# Fitting a minibinder to a DNA repair methyltransferase

An arginine stands out on this patch of methylated-DNA--protein-cysteine methyltransferase, set in a helix with an alanine beside it and a methionine one turn along. An 89-residue minibinder was modelled against that surface.

Target sequence: MSELSKLTIKVPIGLLEITATDEAIVGVKPANHGENVEANDLAQKCKTELEEYFAGKRKNFDLPLADEGTDFQKQVWEQLQLIPYGQTRTYGEIAKMMGKPKASRAIGMANHNNPILILVPCHRVIGADGSLTGYAAGIEAKKYLLEFEKKNK

Starting binder: MVKVNVDKVVKEMKEKAAGGTMKASELLEIIRKYAREADEDDEDEEETFEFDDAENFEYYMENLDYYLKKLGGELTKEQAEKIVEELLR

Backbone model:
Amino acid sequence: MSELSKLTIKVPIGLLEITATDEAIVGVKPANHGENVEANDLAQKCKTELEEYFAGKRKNFDLPLADEGTDFQKQVWEQLQLIPYGQTRTYGEIAKMMGKPKASRAIGMANHNNPILILVPCHRVIGADGSLTGYAAGIEAKKYLLEFEKKNK
Amino acid sequence: MVKVNVDKVVKEMKEKAAGGTMKASELLEIIRKYAREADEDDEDEEETFEFDDAENFEYYMENLDYYLKKLGGELTKEQAEKIVEELLR
Repeated sequence: MSELSKLTIKVPIGLLEITATDEAIVGVKPANHGENVEANDLAQKCKTELEEYFAGKRKNFDLPLADEGTDFQKQVWEQLQLIPYGQTRTYGEIAKMMGKPKASRAIGMANHNNPILILVPCHRVIGADGSLTGYAAGIEAKKYLLEFEKKNK
Repeated sequence: MVKVNVDKVVKEMKEKAAGGTMKASELLEIIRKYAREADEDDEDEEETFEFDDAENFEYYMENLDYYLKKLGGELTKEQAEKIVEELLR
């Protein structure tokens, strides 16, 4: 088992835990407590880039990502990364872009399972009625991120 | 169309978790037990959660299995209740 570096940062939506191998970021997730385990250079770079993002100074990330998931999940997460800063898509639009127009519910679940918040921008996918369900860090965090990006567009 | 009878899932989930925990695999089995192919003319007196086709259902179940494995394969009663409330409603 490879060793994982862990680094916790405090941001406007709460505590986030960064997990990284020597080669890639593998997680950005909500945390209840700060924990730092052998913070490597990638975890520190991710921390810096997230701080720049929340300061309104960064819209795109320059970080290698490695997400573990099913082939379907990876396809969804790749589509999420195509959504520009300050824009949104519906689950149905993602479904159509993937060539799986009947798969909106499964796409919503894959969006919920996103292991790398913000860097894989699952907060940019909304329901057709504008609903904000399906975000792992909760509705308030999703609302904050969307309003933040709209202001800094 | 695939319909999952949410009311029956909730009832059996609560029975299985009565001791405080249940296995994640048991929750998946319960969901599959109460999933059926249906036409639009079926009358249901109980709450259902619906998928456009079987492929969508199977992708969803694959995603749910992934999520449950991240929780460690065993669920507290509270976790199981949250999953049903948030992910199947």

The binder's fourth strand lay against the target's Arg105, while its third helix ran from the target's Lys102 past Ala106 and Met109 to Asn113. Every structure and effect on binding here was computed, not measured. Each trial mutated the baseline, the best binder so far.

## Trial 1: Phe49Tyr/Tyr60Leu

With Phe49Tyr/Tyr60Leu, predicted binding deteriorated. The binder's Phe49 had rested on the target's Arg105, and its Tyr60 had covered Arg105, Ala106 and Met109. The variant had no reliable pose. Leucine may have been too small for that patch, though the mutations were not separated.

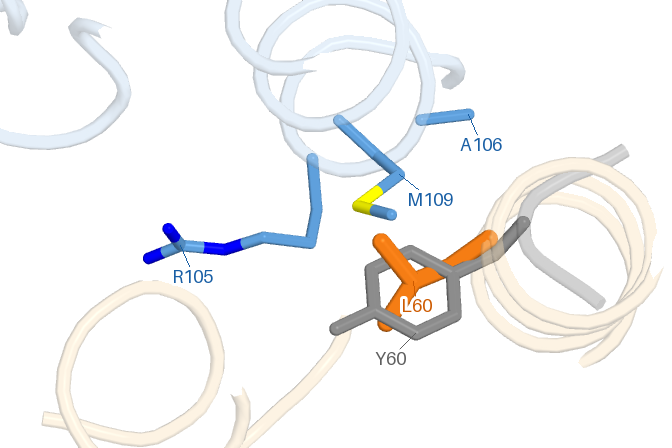
Tyr60Leu near the target's Arg105, Ala106 and Met109, with the old side chain gray, the new one orange and target residues blue. Here and below, any dashes link polar atoms that lie close in one sampled model; the text follows the consensus of the predictions, so the two can differ.

## Trial 2: Tyr66Phe/Tyr67Ile

The computed verdict on Tyr66Phe/Tyr67Ile was neutral, so the baseline stayed. Without its hydroxyl, binder residue 66 lost a hydrogen bond to the target's Glu68 backbone, and Ile67 no longer reached the target's Met109 or His112. A new salt bridge from binder Lys70 to Glu68 may have compensated.

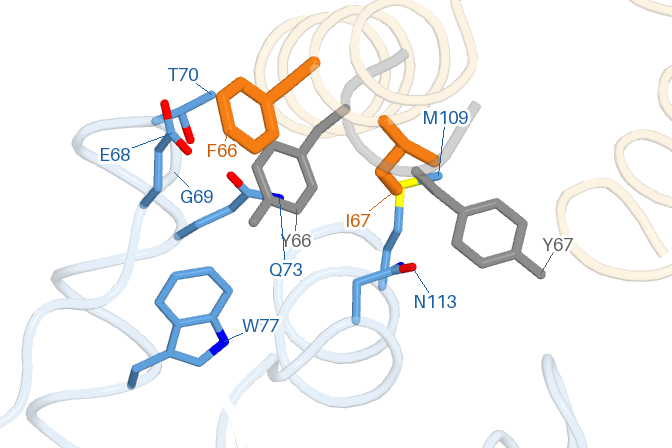
Tyr66Phe/Tyr67Ile near the target's Glu68, Thr70, Met109 and Asn113.

## Trial 3: Glu62Leu/Tyr66Gln

Glu62Leu/Tyr66Gln was expected to weaken binding and was dropped. The binder's Glu62 had touched the target's Thr70, while its Tyr66 lay over Gly69, Gln73 and Asn113. The new placement was uncertain, but losing the broad ring was a plausible cost.

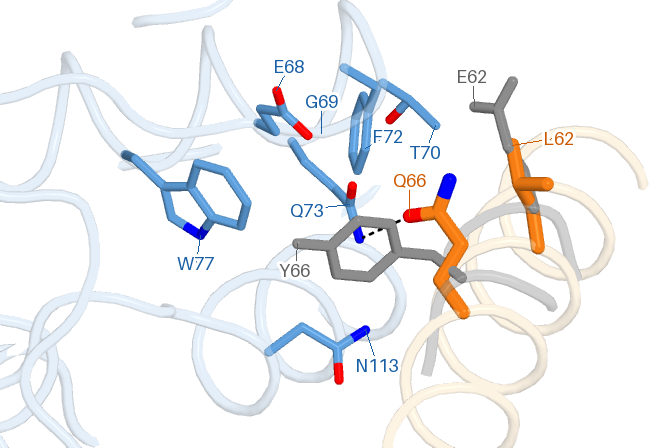
Glu62Leu/Tyr66Gln near the target's Gly69, Thr70, Gln73 and Asn113.

## Trial 4: Phe49Tyr/Asn63Glu

When Phe49Tyr/Asn63Glu was made, predicted binding went up, giving a new baseline. The binder's Tyr49 added a hydrogen bond to the target's Arg105. Glu63 kept asparagine's packing on the target's Phe72, Met109 and Ala110 and its bond to Gln73, trading a bond to the Ala106 backbone for a side-chain bond to Asn113.

Glutamate's extra reach probably suited the two target amides, although either mutation could have driven the gain.

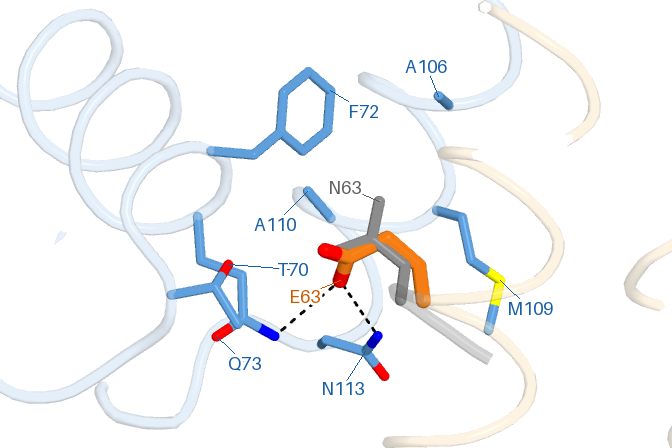
Asn63Glu among the target's Phe72, Gln73, Met109, Ala110 and Asn113.

## Trial 5: Glu63Arg/Tyr66Phe

Glu63Arg/Tyr66Phe sent predicted binding far below the baseline, with no dependable pose. Arginine cannot accept hydrogen bonds from the target's Gln73 and Asn113 as glutamate can. Since Phe66 had appeared in a neutral pair, Arg63 was the likelier cause.

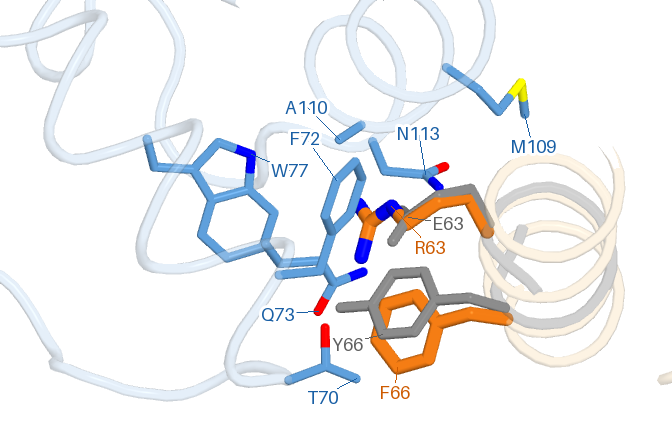
Glu63Arg/Tyr66Phe laid onto the earlier design's pose, near the target's Phe72, Gln73 and Asn113.

## Trial 6: Asp52Tyr/Tyr59Phe

For Asp52Tyr/Tyr59Phe, the computed verdict was a loss. Binder residue 52 still touched the target's Lys102. Phe59 stayed on the target's Phe72 and met Ala106, but lost tyrosine's packing and hydrogen bond with Lys100. That missing bond, or removing an acid beside Lys102, could explain the decline.

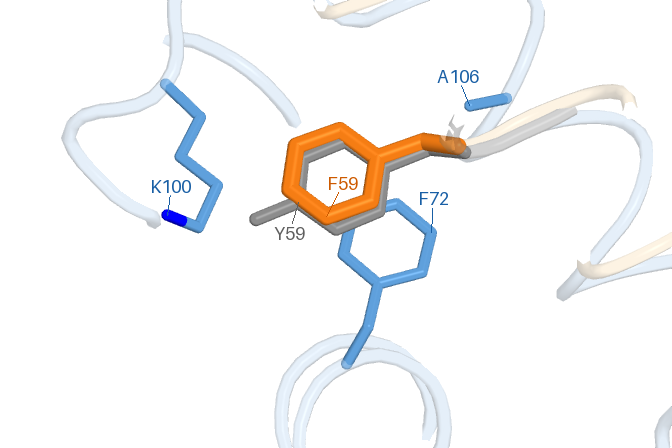
Tyr59Phe beside the target's Phe72, Lys100 and Ala106.

## Trial 7: Tyr59Lys/Glu63Phe

Tyr59Lys/Glu63Phe was expected to weaken binding greatly, and the binder could not be placed with confidence. Lysine would put a positive charge near the target's Lys100, while phenylalanine could not replace Glu63's side-chain bonds to the target's Gln73 and Asn113.

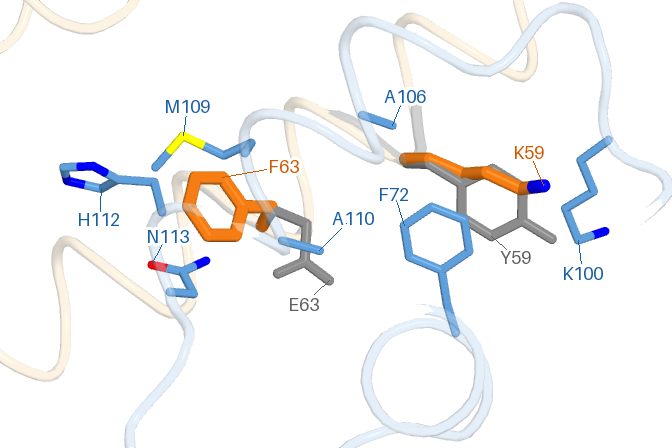
Tyr59Lys/Glu63Phe laid onto the earlier design's pose, near the target's Phe72, Lys100 and Asn113.

## Trial 8: Glu63Trp/Leu64Val

With Glu63Trp/Leu64Val in the binder, predicted binding fell steeply and no convincing pose emerged. Leu64 had only grazed the target's Met109, so suspicion fell on tryptophan, a bulky substitute for a closely surrounded, hydrogen-bonded glutamate.

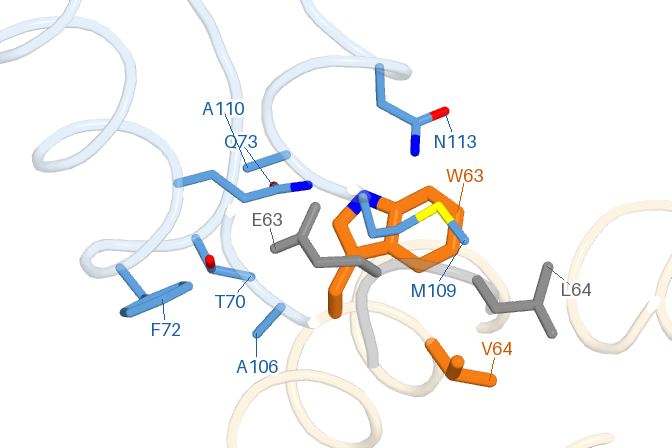
Glu63Trp/Leu64Val near the target's Phe72, Gln73, Met109 and Asn113.

## Trial 9: Asp52Tyr/Asn56Tyr

Asp52Tyr/Asn56Tyr made modelled binding much worse than the baseline. The binder's Asn56 had hydrogen-bonded to the target backbone at Lys102 and Ala106, where a large ring probably could not fit. The pose became unreliable, which had not happened with Tyr52 in trial 6.

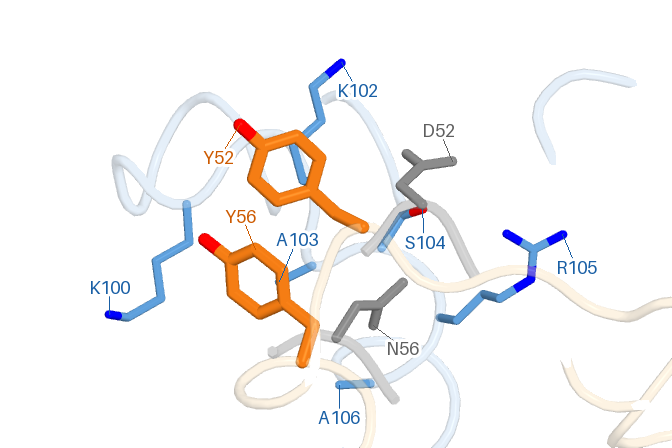
Asp52Tyr/Asn56Tyr near the target's Lys102, Ala103 and Ala106.

## Trial 10: Tyr60Trp/Leu87Phe

Tyr60Trp/Leu87Phe came out as a predicted gain and became the baseline. Both binder positions kept their target partners: Arg105, Ala106 and Met109 for Trp60, and Met109 and His112 for Phe87. The binder's Leu64 also settled against Met109. Larger rings probably enclosed the methionine more fully, though neither was tested alone.

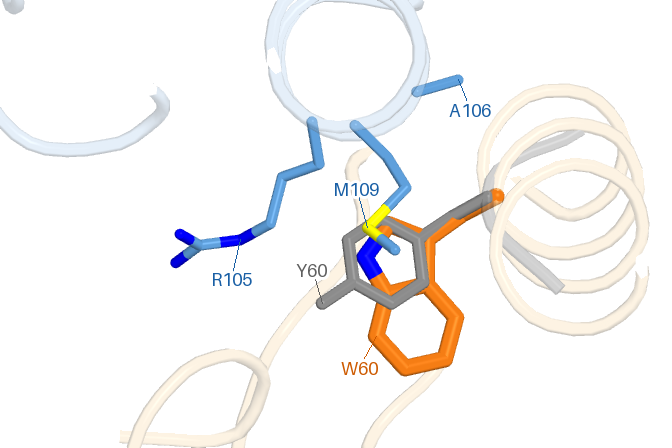
Tyr60Trp against the target's Arg105, Ala106 and Met109.

## Trial 11: Glu50Lys/Tyr59Arg

Glu50Lys/Tyr59Arg was expected to leave binding about as it was, and was not kept. Binder residue 50 held the target's Arg105 through its backbone, so that bond survived. Arg59 still touched the target's Phe72 but brought like charge near Lys100, which lost its bonds to binder residues 55 and 59. The contacts did not explain why this cost so little.

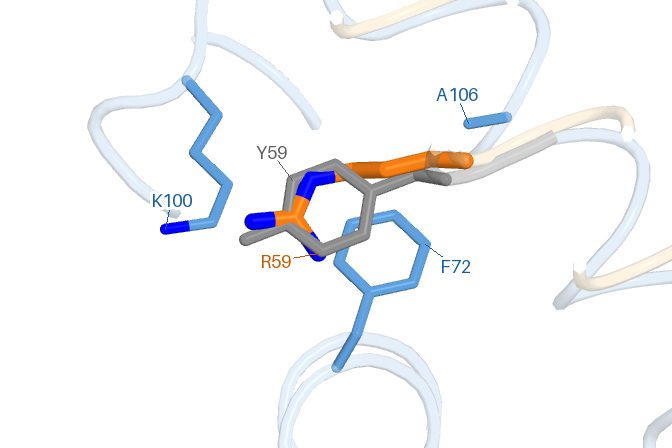
Tyr59Arg beside the target's Phe72, Lys100 and Ala106.

## Trial 12: Tyr59Asp/Trp60Phe

Making Tyr59Asp/Trp60Phe lowered predicted binding sharply. The binder's Asp59 formed a salt bridge with the target's Lys100, and Phe60 touched the same residues as tryptophan had. Both side chains were smaller, so lost surface may have outweighed the new charge pair.

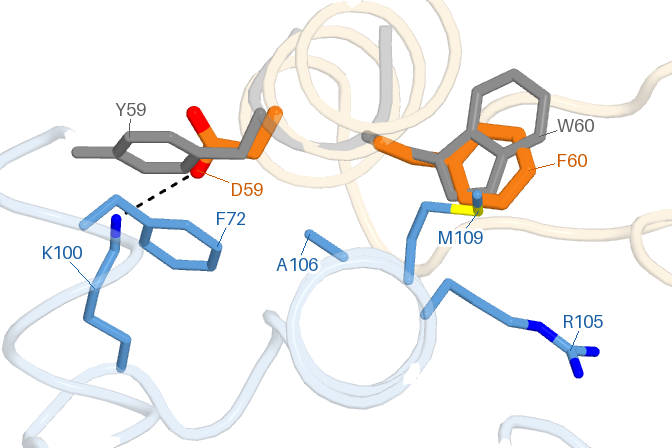
Tyr59Asp/Trp60Phe near the target's Phe72, Lys100, Arg105 and Met109.

## Trial 13: Tyr67Phe/Lys70Glu

With Tyr67Phe/Lys70Glu, predicted binding held steady and the baseline stood. The binder's Phe67 kept tyrosine's contacts with the target's Met109 and His112, suggesting the hydroxyl was dispensable. Lys70 had lacked a stable partner, and glutamate only brushed the target's Lys29.

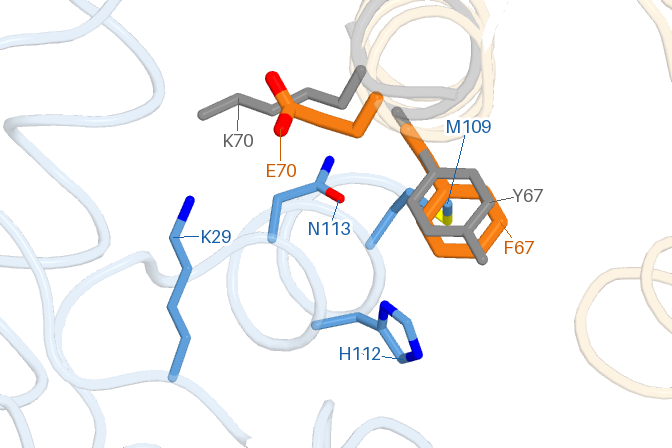
Tyr67Phe/Lys70Glu near the target's Lys29, Met109 and His112.

## Trial 14: Tyr67Arg/Glu86Arg

The computed verdict on Tyr67Arg/Glu86Arg was a large loss. The binder's Arg67 gave up packing on the target's Met109 and His112 for hydrogen bonds to His112 and Asn113, apparently a poor trade on this partly greasy surface. Residue 86 made only glancing contacts before and after.

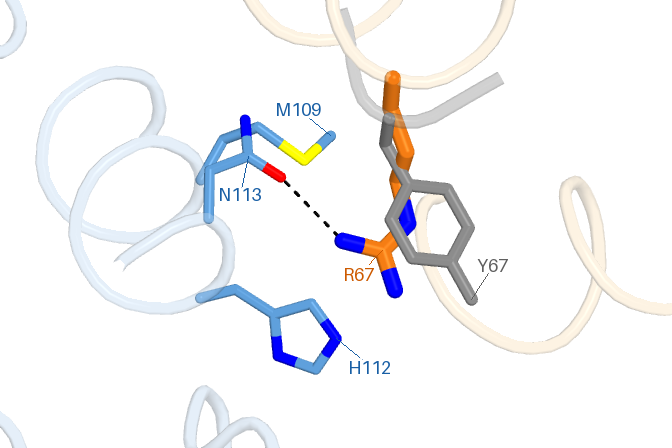
Tyr67Arg near the target's Met109, His112 and Asn113.

## Trial 15: Tyr49Phe/Glu63Lys

Tyr49Phe/Glu63Lys was expected to weaken binding severely and yielded no trustworthy pose. It removed the hydroxyl bonded to the target's Arg105 and reversed the charge facing Gln73 and Asn113. Every replacement of Glu63 had now accompanied a large loss, though always with a second mutation.

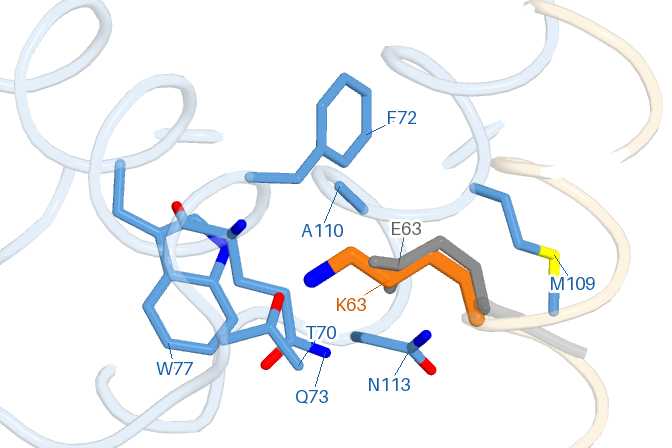
Glu63Lys laid onto the earlier design's pose, near the target's Phe72, Gln73 and Asn113.

## Trial 16: Asn56Asp/Glu85Asp

When Asn56Asp/Glu85Asp went in, predicted binding rose, and the pair was carried forward. The binder's Asp56 bonded to the target backbone at Arg105 and Ala106, where asparagine had used Lys102 and Ala106. A carboxylate suits the free backbone NH groups at the start of a helix. Residue 85 made no lasting target contact, so Asp56 was the likelier contributor.

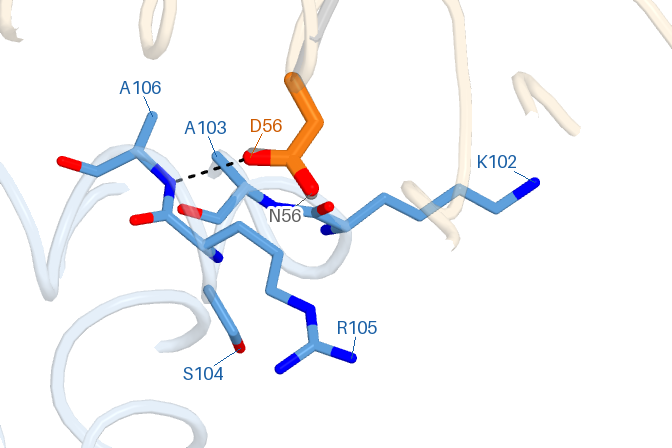
Asn56Asp beside the target's Lys102, Ala103, Arg105 and Ala106.

## Trial 17: Asp53Ile/Glu86Arg

Asp53Ile/Glu86Arg left modelled binding level with the baseline and was not adopted. Binder residue 53 still touched the target's Lys102, while Arg86 lost a hydrogen bond that glutamate made to the target's His112 in this baseline. This tolerance pointed toward Arg67 as the problem in trial 14.

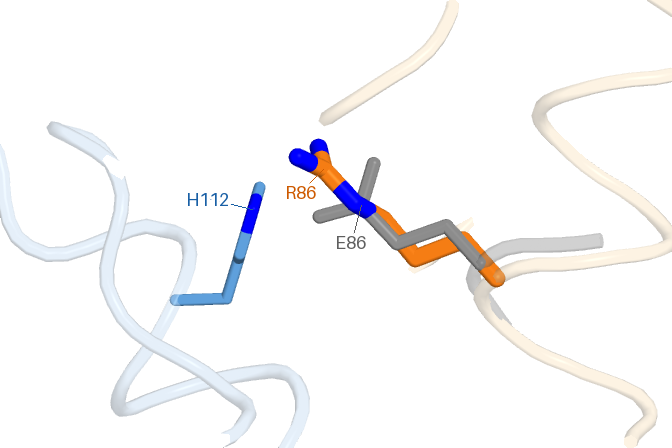
Glu86Arg beside the target's His112.

## What the target wants

The best design came from trial 16. It carried Phe49Tyr/Asn56Asp/Tyr60Trp/Asn63Glu/Glu85Asp/Leu87Phe, had a confidently modelled interface and was predicted to bind far better than the start.

Final binder: MVKVNVDKVVKEMKEKAAGGTMKASELLEIIRKYAREADEDDEDEEETYEFDDAEDFEYWMEELDYYLKKLGGELTKEQAEKIVDEFLR

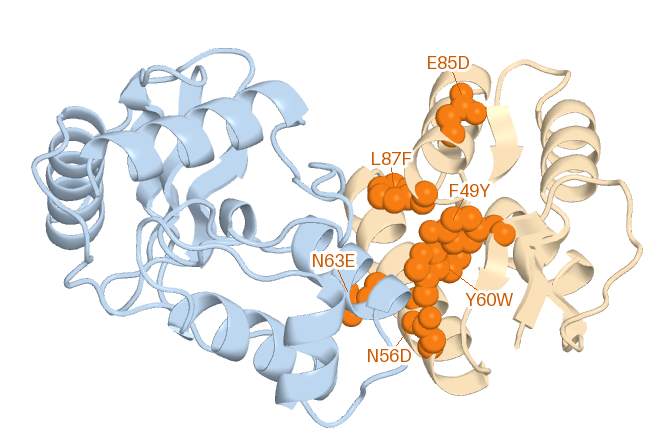
The final complex, with the target pale blue, the binder pale orange and side chains that differ from the start as orange spheres.

The predictions favor two acidic anchors on the binder: a short aspartate at 56 for the target backbone at Arg105 and Ala106, and a glutamate at 63 for Gln73 and Asn113. They also favor nonpolar cover for the target's Met109, with tryptophan at 60, phenylalanine at 87 and a ring at 67, although isoleucine there was tolerated. Tyrosine suits position 49, against the target's Arg105, and position 59, against Phe72 and Lys100.

Binder positions 50, 53, 70 and 86 appeared more forgiving. With the caution that all mutations came in pairs, the predictions argue against a bulky ring at 56, aromatic or positive side chains at 63, smaller residues at 60 and arginine at 67.